# Designing a minibinder for bacterial ribosomal protein bL25

The target is bL25, a protein of the large subunit of the bacterial ribosome.

Target sequence: MADNTQLTAQARDRAGKGVARALRREGRVPAVVYGDKKSPDLISLSHNEVTKLWNRGTFMSSLLDLEVDGKTQRVIPRDVQLDPVKDFVTHVDFLRLGKGAKIAVEVHVNFVNDEESPGIKRGGILNIVRHDVELNCPAESIPESIEVDLTGTDIGDSIHISAVKLPDGVTPAITDRDFTIATIAAPAALVSDEQAAEEGDGEEGEAAAEGEGEGSGDSEG

The site spans several strands and their neighboring loops and helix, mixing aromatic and aliphatic side chains with charged ones.

The starting binder is a helical miniprotein of 65 residues: SEYLARRVIREVEREEGEELSEDDREKVIRRVGRNAEYFPEEDLEMWIRIIVEVVFDAMRRRRHQ

Backbone model:
């Protein structure tokens, strides 16, 4: 029998700092459900259940059947707050899904074909700017990850979202600019090696620049 | 949506009587920006309550270690 992930929640009638602290002491995680043009629902989740789902690593891209007071609705996790020290889930936002809806989801980026990158072959370092990218996905076809092909990339190159092949129906959530996913940088310890191997293409500032890491080495040894 | 996030932050700080840290401000800006179409400005009170709920324990732990 094929099952979707199921999650049982309890309704709550208030939000706020005192209520949230009390829930967490009882082993519950405060959460909210919104979207589908309905008023937000205030709920709580079992900490143990949500932690298990979170630790699988695919929580943010998983469709869930959320049961509240005997009624089930289809939702997707929209935002998760973690304790910055212990990485415990401290709050969850859920988004209600209509059939055929597209939703903005953070999708993990996998980089592939690094052996086909002249830059990485020469000791270039992949400087990852975004480990996850927000994409508008059909609710039925949320990819677990997207792949960024490093074939042909060289030291000094920037890989922008426009160069990434996205599944059918999937578009970037940010469309007003062509943002950077990653760059290929020369490491500071290898700058002389880069100069010996190849010098004439697309060089930018020196390793002393800190803001971006494009074309210049980083301070790692 | 960045304008809306700044309004939410100001209202949260006013209600709580404390300024958010730079880290917490950034988290609020991102959360509101991602979700603005699902929380229209008429639901500003709800946004404030949720944001307080999200950030309060983090603010307190960081300040009162």

Every structure and every shift in binding described here comes from a computational model assessing predicted interfaces, and none is measured. Each variant changes binder residues in the working design, the best one so far, and is compared with it.

## Lys27Gln

Q: What does Lys27Gln do in the binder's second helix?

A: It is predicted to be neutral. The lysine only grazes target Gln81, whereas glutamine hydrogen-bonds to it. Elsewhere, binder Arg30 loses its salt bridge to target Glu106. With no clear net gain, the change is not kept.

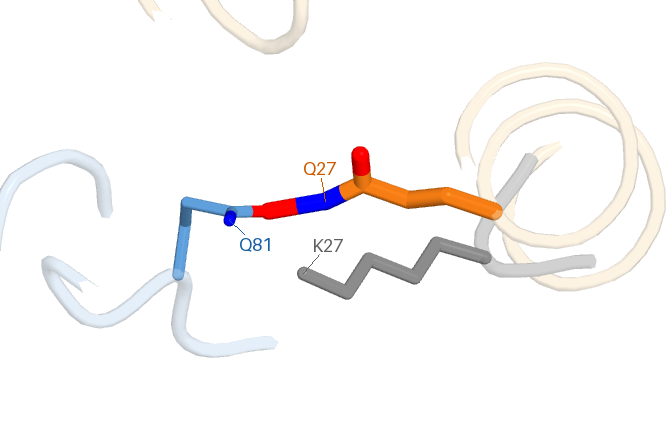
Lys27Gln beside target Gln81, with the old side chain in gray, the new one in orange and the target in blue. Only one of the repeated predictions is pictured each time, with dashes for its possible hydrogen bonds; the text goes by what most predictions agree on, which may be fewer bonds.

## Arg30Glu

Q: How does the charge reversal Arg30Glu fare in the same helix?

A: Predicted affinity stays about the same. Arginine forms a salt bridge with target Glu106, while glutamate finds no lasting partner, which suggests that this bridge matters little. The working design stays as it is.

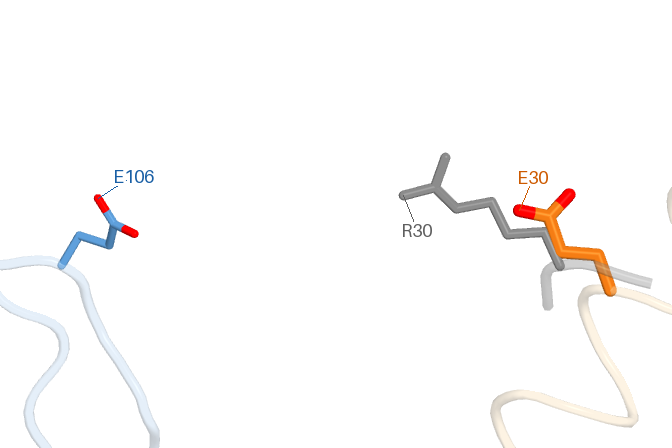
Arg30Glu with target Glu106.

## Ala58Arg

Q: What follows from Ala58Arg in the third helix?

A: The variant is expected to be a stronger binder. Alanine makes no consistent contact, but arginine hydrogen-bonds to the backbone of target Leu82 and rests against target Pro84. The longer side chain probably helps by reaching surface that alanine cannot. Arg58 is carried forward.

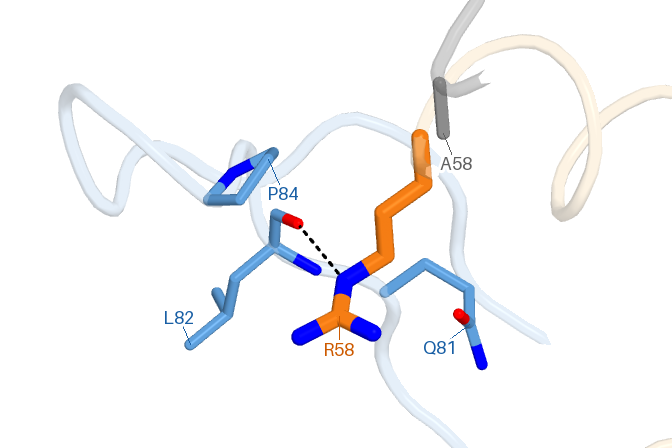
Ala58Arg with target Gln81, Leu82 and Pro84.

## Val54Ala

Q: What is the effect of Val54Ala, one turn earlier in that helix?

A: It is expected to reduce affinity. Valine sits against target Gln81 and His91, while alanine only brushes target Arg24 and Gln81. Lost packing is a plausible cause in this particular sequence background. The working design retains valine.

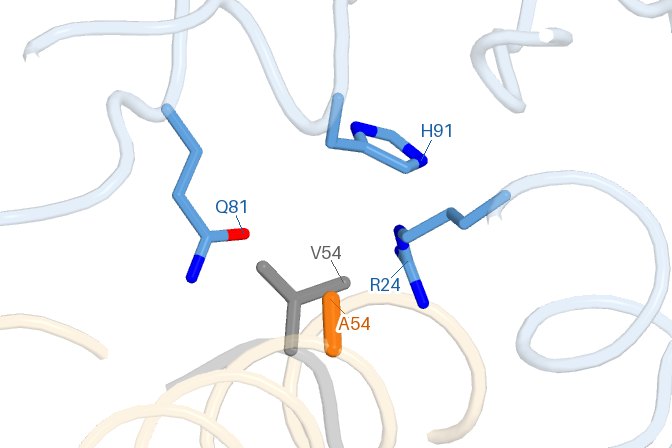
Val54Ala with target Arg24, Gln81 and His91.

## Asp43Tyr and Val54Ala

Q: How do the third-helix changes Asp43Tyr and Val54Ala fare together?

A: They come out far behind in the prediction and are dropped. Binder Asp43 hydrogen-bonds to target Ser39 and lies against target Pro40, an arrangement that a bulky ring may disrupt. The variant cannot be placed reliably on the target, so its new contacts are unknown, and Val54Ala may share responsibility.

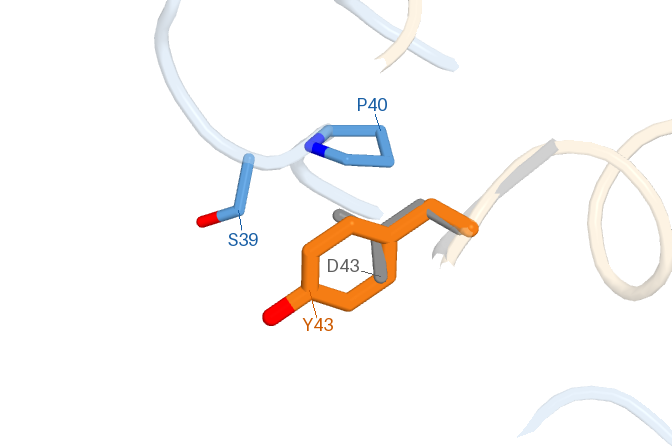
Asp43Tyr with target Ser39 and Pro40.

## Tyr38Met and Asp57Gln

Q: What happens with Tyr38Met, in the loop before the third helix, and Asp57Gln, within that helix?

A: The pair is predicted to be strongly deleterious and is not kept. Binder Tyr38 nestles against target Tyr34 and Leu95, with a main-chain hydrogen bond to target Gly35. Binder Asp57 forms salt bridges with target Arg21 and Arg24. No dependable binding arrangement emerges, and losing the ring, the charge or both could be why.

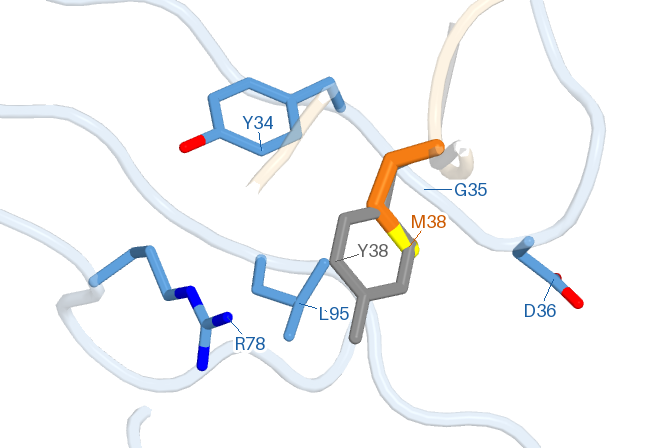
Tyr38Met, laid onto the earlier design's pose, with target Tyr34, Gly35, Arg78 and Leu95.

## Arg31Asn and Tyr38Leu

Q: What about Arg31Asn in the second helix with Tyr38Leu in the loop?

A: This is a much poorer predicted binder, and it is set aside. Binder Arg31 pairs with target Asp79 and Asp93 through salt bridges that neutral asparagine cannot form. Leucine is hydrophobic but lacks the flat ring that meets target Tyr34. Either loss may matter, though the variant's placement is too uncertain to tell.

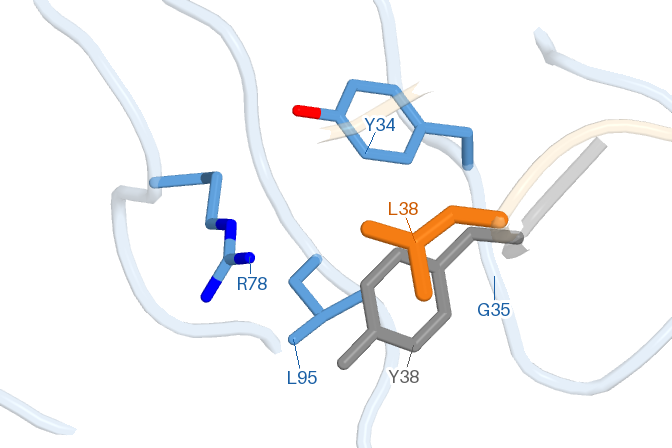
Tyr38Leu with target Tyr34, Gly35, Arg78 and Leu95.

## Pro40Val, Glu53Lys and Asp57Ser

Q: How does the loop change Pro40Val combine with Glu53Lys and Asp57Ser in the third helix?

A: The variant is expected to be a far weaker binder and is discarded. In the working design, binder Pro40 touches target Lys38, binder Glu53 skims target Gly16 and Lys17, and binder Asp57 pairs with target Arg21 and Arg24. Removing acids and adding lysine near this basic patch is plausibly unfavorable, and losing proline may loosen the loop. There is no trustworthy modelled complex to check either idea.

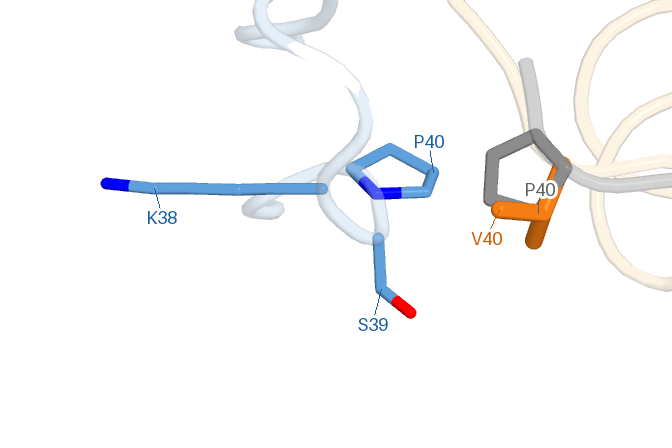
Binder Pro40Val, laid onto the earlier design's pose, with target Lys38, Ser39 and Pro40.

## Arg31Leu and Arg34Trp

Q: What do the hydrophobic changes Arg31Leu and Arg34Trp do in the second helix?

A: They are expected to reduce affinity sharply. Leucine exchanges the salt bridges to target Asp79 and Asp93 for contact with target Tyr34. Tryptophan removes a positive charge near target Arg78 and lies against target Tyr34, Arg78 and Leu95. The binder shifts, and its Tyr38 loses contact with target Tyr34 and its bond to target Gly35. The new packing apparently fails to compensate, and both arginines stay.

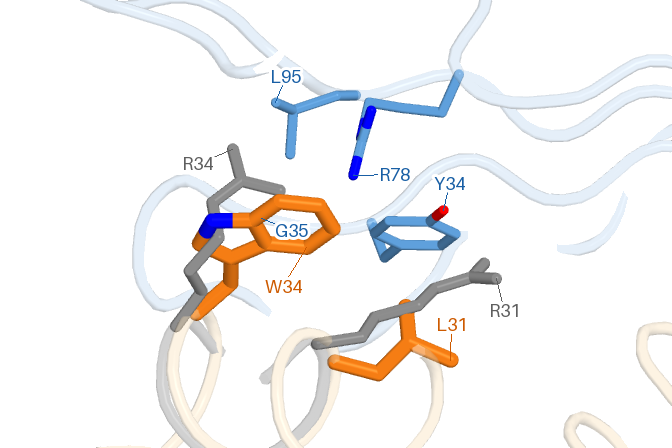
Arg34Trp and Arg31Leu, with the old binder laid onto the new pose, near target Tyr34, Gly35, Arg78 and Leu95.

## Tyr38Asp and Phe39Ile

Q: What results from the adjacent loop changes Tyr38Asp and Phe39Ile?

A: The variant falls far behind in the prediction and is not adopted. The original rings both meet target Tyr34, with the tyrosine also reaching target Leu95 and the phenylalanine target Pro40. A short acid and a branched chain probably cover this largely nonpolar surface poorly, although their positions cannot be modelled with confidence.

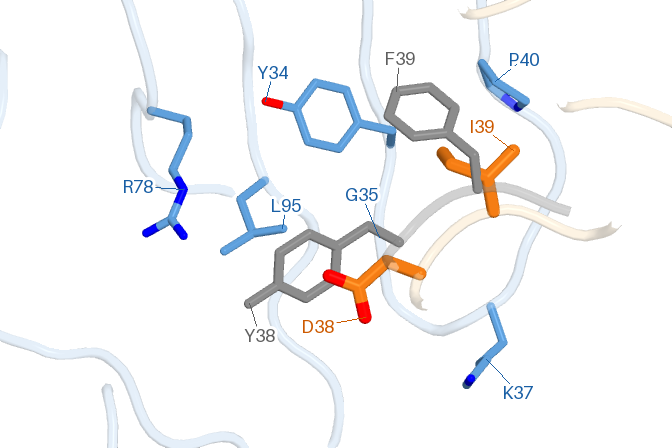
Tyr38Asp and Phe39Ile with target Tyr34, Gly35, Pro40 and Leu95.

## Phe39Met, Trp47Tyr and Val54Ala

Q: How does Phe39Met in the loop fare with Trp47Tyr and Val54Ala in the third helix?

A: The combination is predicted to be beneficial and becomes the working design. Methionine preserves phenylalanine's contacts with target Tyr34 and Pro40. Where tryptophan meets only target Tyr34, tyrosine also reaches target Val32 and hydrogen-bonds to target Asp93. Alanine stays against target His91, and its backbone bonds to target Gln81. Binder Asn35 also gains hydrogen bonds to target Asp79 and Asp93.

Val54Ala alone is predicted to be deleterious, so its companions may outweigh its cost or alter its fit. No single change can take the credit.

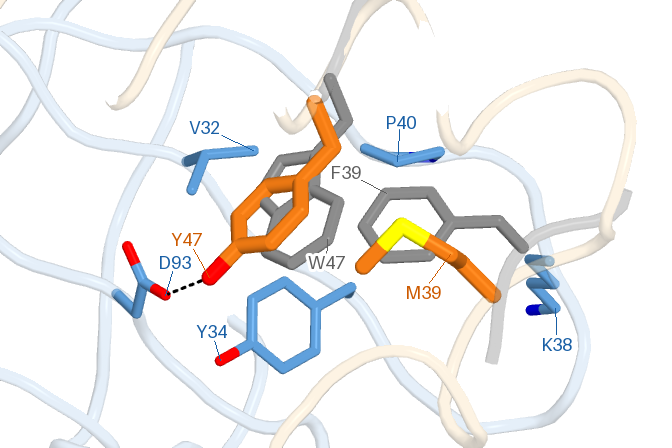
Trp47Tyr and Phe39Met with target Val32, Tyr34, Pro40 and Asp93.

## Ala54Leu and Arg58His

Q: What do Ala54Leu and Arg58His do on successive turns of the third helix?

A: Together they are expected to enhance affinity, and both are carried forward. Leucine lies against target Gln81 and His91, without alanine's backbone bond. Histidine keeps contact with target Pro84 and trades arginine's bond to target Leu82 for one to target Thr90. Salt bridges also form from binder Arg31 to target Asp79 and from binder Arg61 to target Asp83, so the benefit may be spread across the interface.

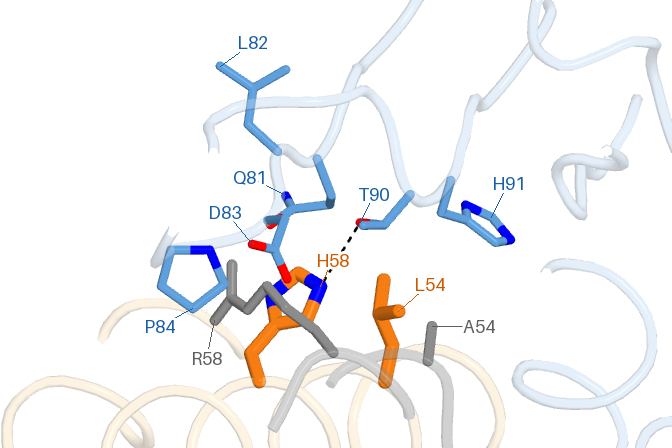
Arg58His and Ala54Leu with target Gln81, Leu82, Pro84, Thr90 and His91.

## Met39Tyr, Glu53Ala and Arg62Ile

Q: What comes of Met39Tyr in the loop plus Glu53Ala and Arg62Ile in the third helix?

A: The result is a far poorer predicted binder, so none is kept. Binder Met39 fits against target Tyr34 and Pro40, binder Arg62 leans on target Pro84, and binder Glu53 has no stable partner. The variant has no well-defined position on the target. A rigid tyrosine might fit less easily than methionine, but phenylalanine is accommodated there, so the contacts leave the cause open.

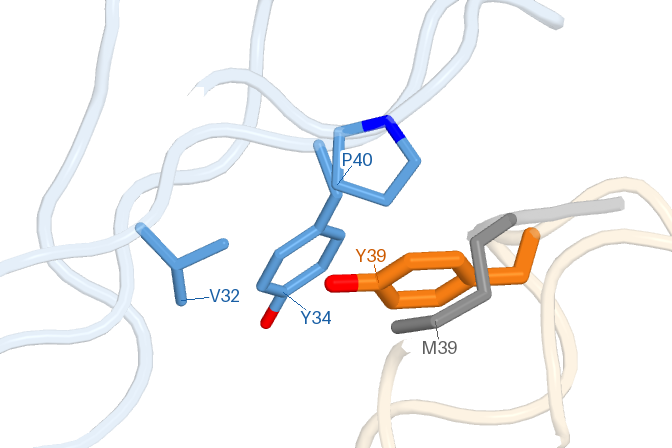
Met39Tyr with target Val32, Tyr34 and Pro40.

## Tyr38Gln, Tyr47Leu and Leu54Gln

Q: How does the binder respond to Tyr38Gln in the loop with Tyr47Leu and Leu54Gln in the third helix?

A: It is expected to be a much weaker binder, and the working design stands. The changes remove the tyrosine rings around target Tyr34, the hydroxyl available to target Asp93, and a nonpolar side chain against target Gln81 and His91. Any of these losses could contribute, and the new contacts cannot be reliably predicted.

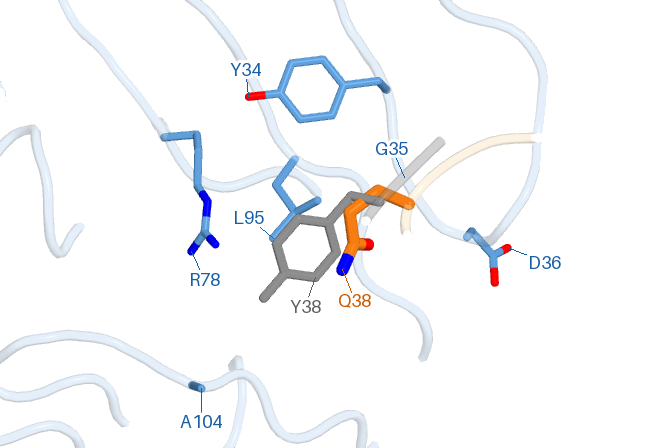
Tyr38Gln with target Tyr34, Gly35, Arg78 and Leu95.

## Val52Ala and Leu54Ala

Q: What is the effect of Val52Ala and Leu54Ala in the third helix?

A: The variant comes out ahead in the prediction, and both changes are kept. Binder position 52 makes no persistent target contact before or after. Binder Ala54 still touches target His91 and regains its backbone bond to target Gln81. Binder His58 now meets target Gln81 and bonds to the backbone of target Leu82 instead of to Thr90. Smaller side chains may let the helix settle differently, but neither change is isolated here.

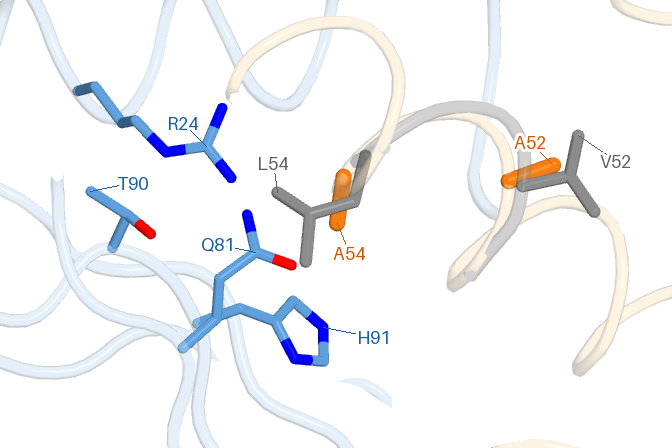
Leu54Ala and Val52Ala with target Arg24, Gln81, Thr90 and His91.

## The final design

This last variant is the best overall and a far better predicted binder than the start. It carries Phe39Met, Trp47Tyr, Val52Ala, Val54Ala and Ala58His.

Final sequence: SEYLARRVIREVEREEGEELSEDDREKVIRRVGRNAEYMPEEDLEMYIRIIAEAVFDHMRRRRHQ

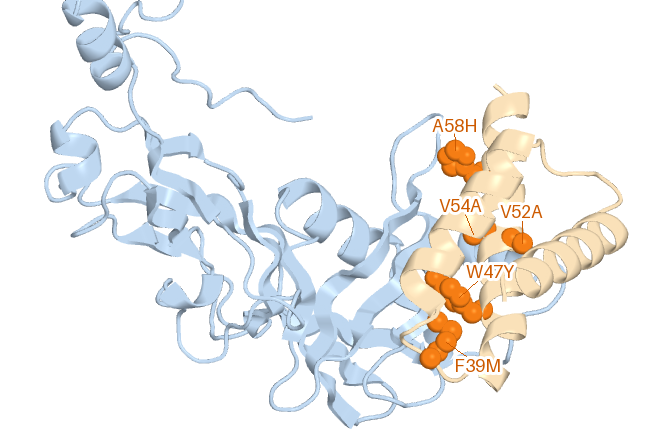
The whole final complex, with the target in pale blue, the binder in pale orange and side chains that differ from the start as orange spheres.

## What this target wants from a binder

The predictions favor a hydrophobic cluster around target Tyr34, made of binder Tyr38, a nonpolar residue such as methionine at 39, and Tyr47, which also bonds to target Asp93. Beside it they favor polar groups, with binder Arg31 and Asn35 facing the region of target Asp79, Gln81 and Asp93.

Along the third helix, they favor an acid at binder position 57 for target Arg21 and Arg24, and histidine or arginine at 58 to reach target Leu82 and Pro84. The preferred size at binder position 54 appears to depend on its neighbors, with alanine suiting the final combination.

The predictions argue against replacing binder Tyr38, removing the charge of binder Arg31 or Asp57, or putting a bulky ring in place of binder Asp43. Each of these cautions rests on variants with several changes at once.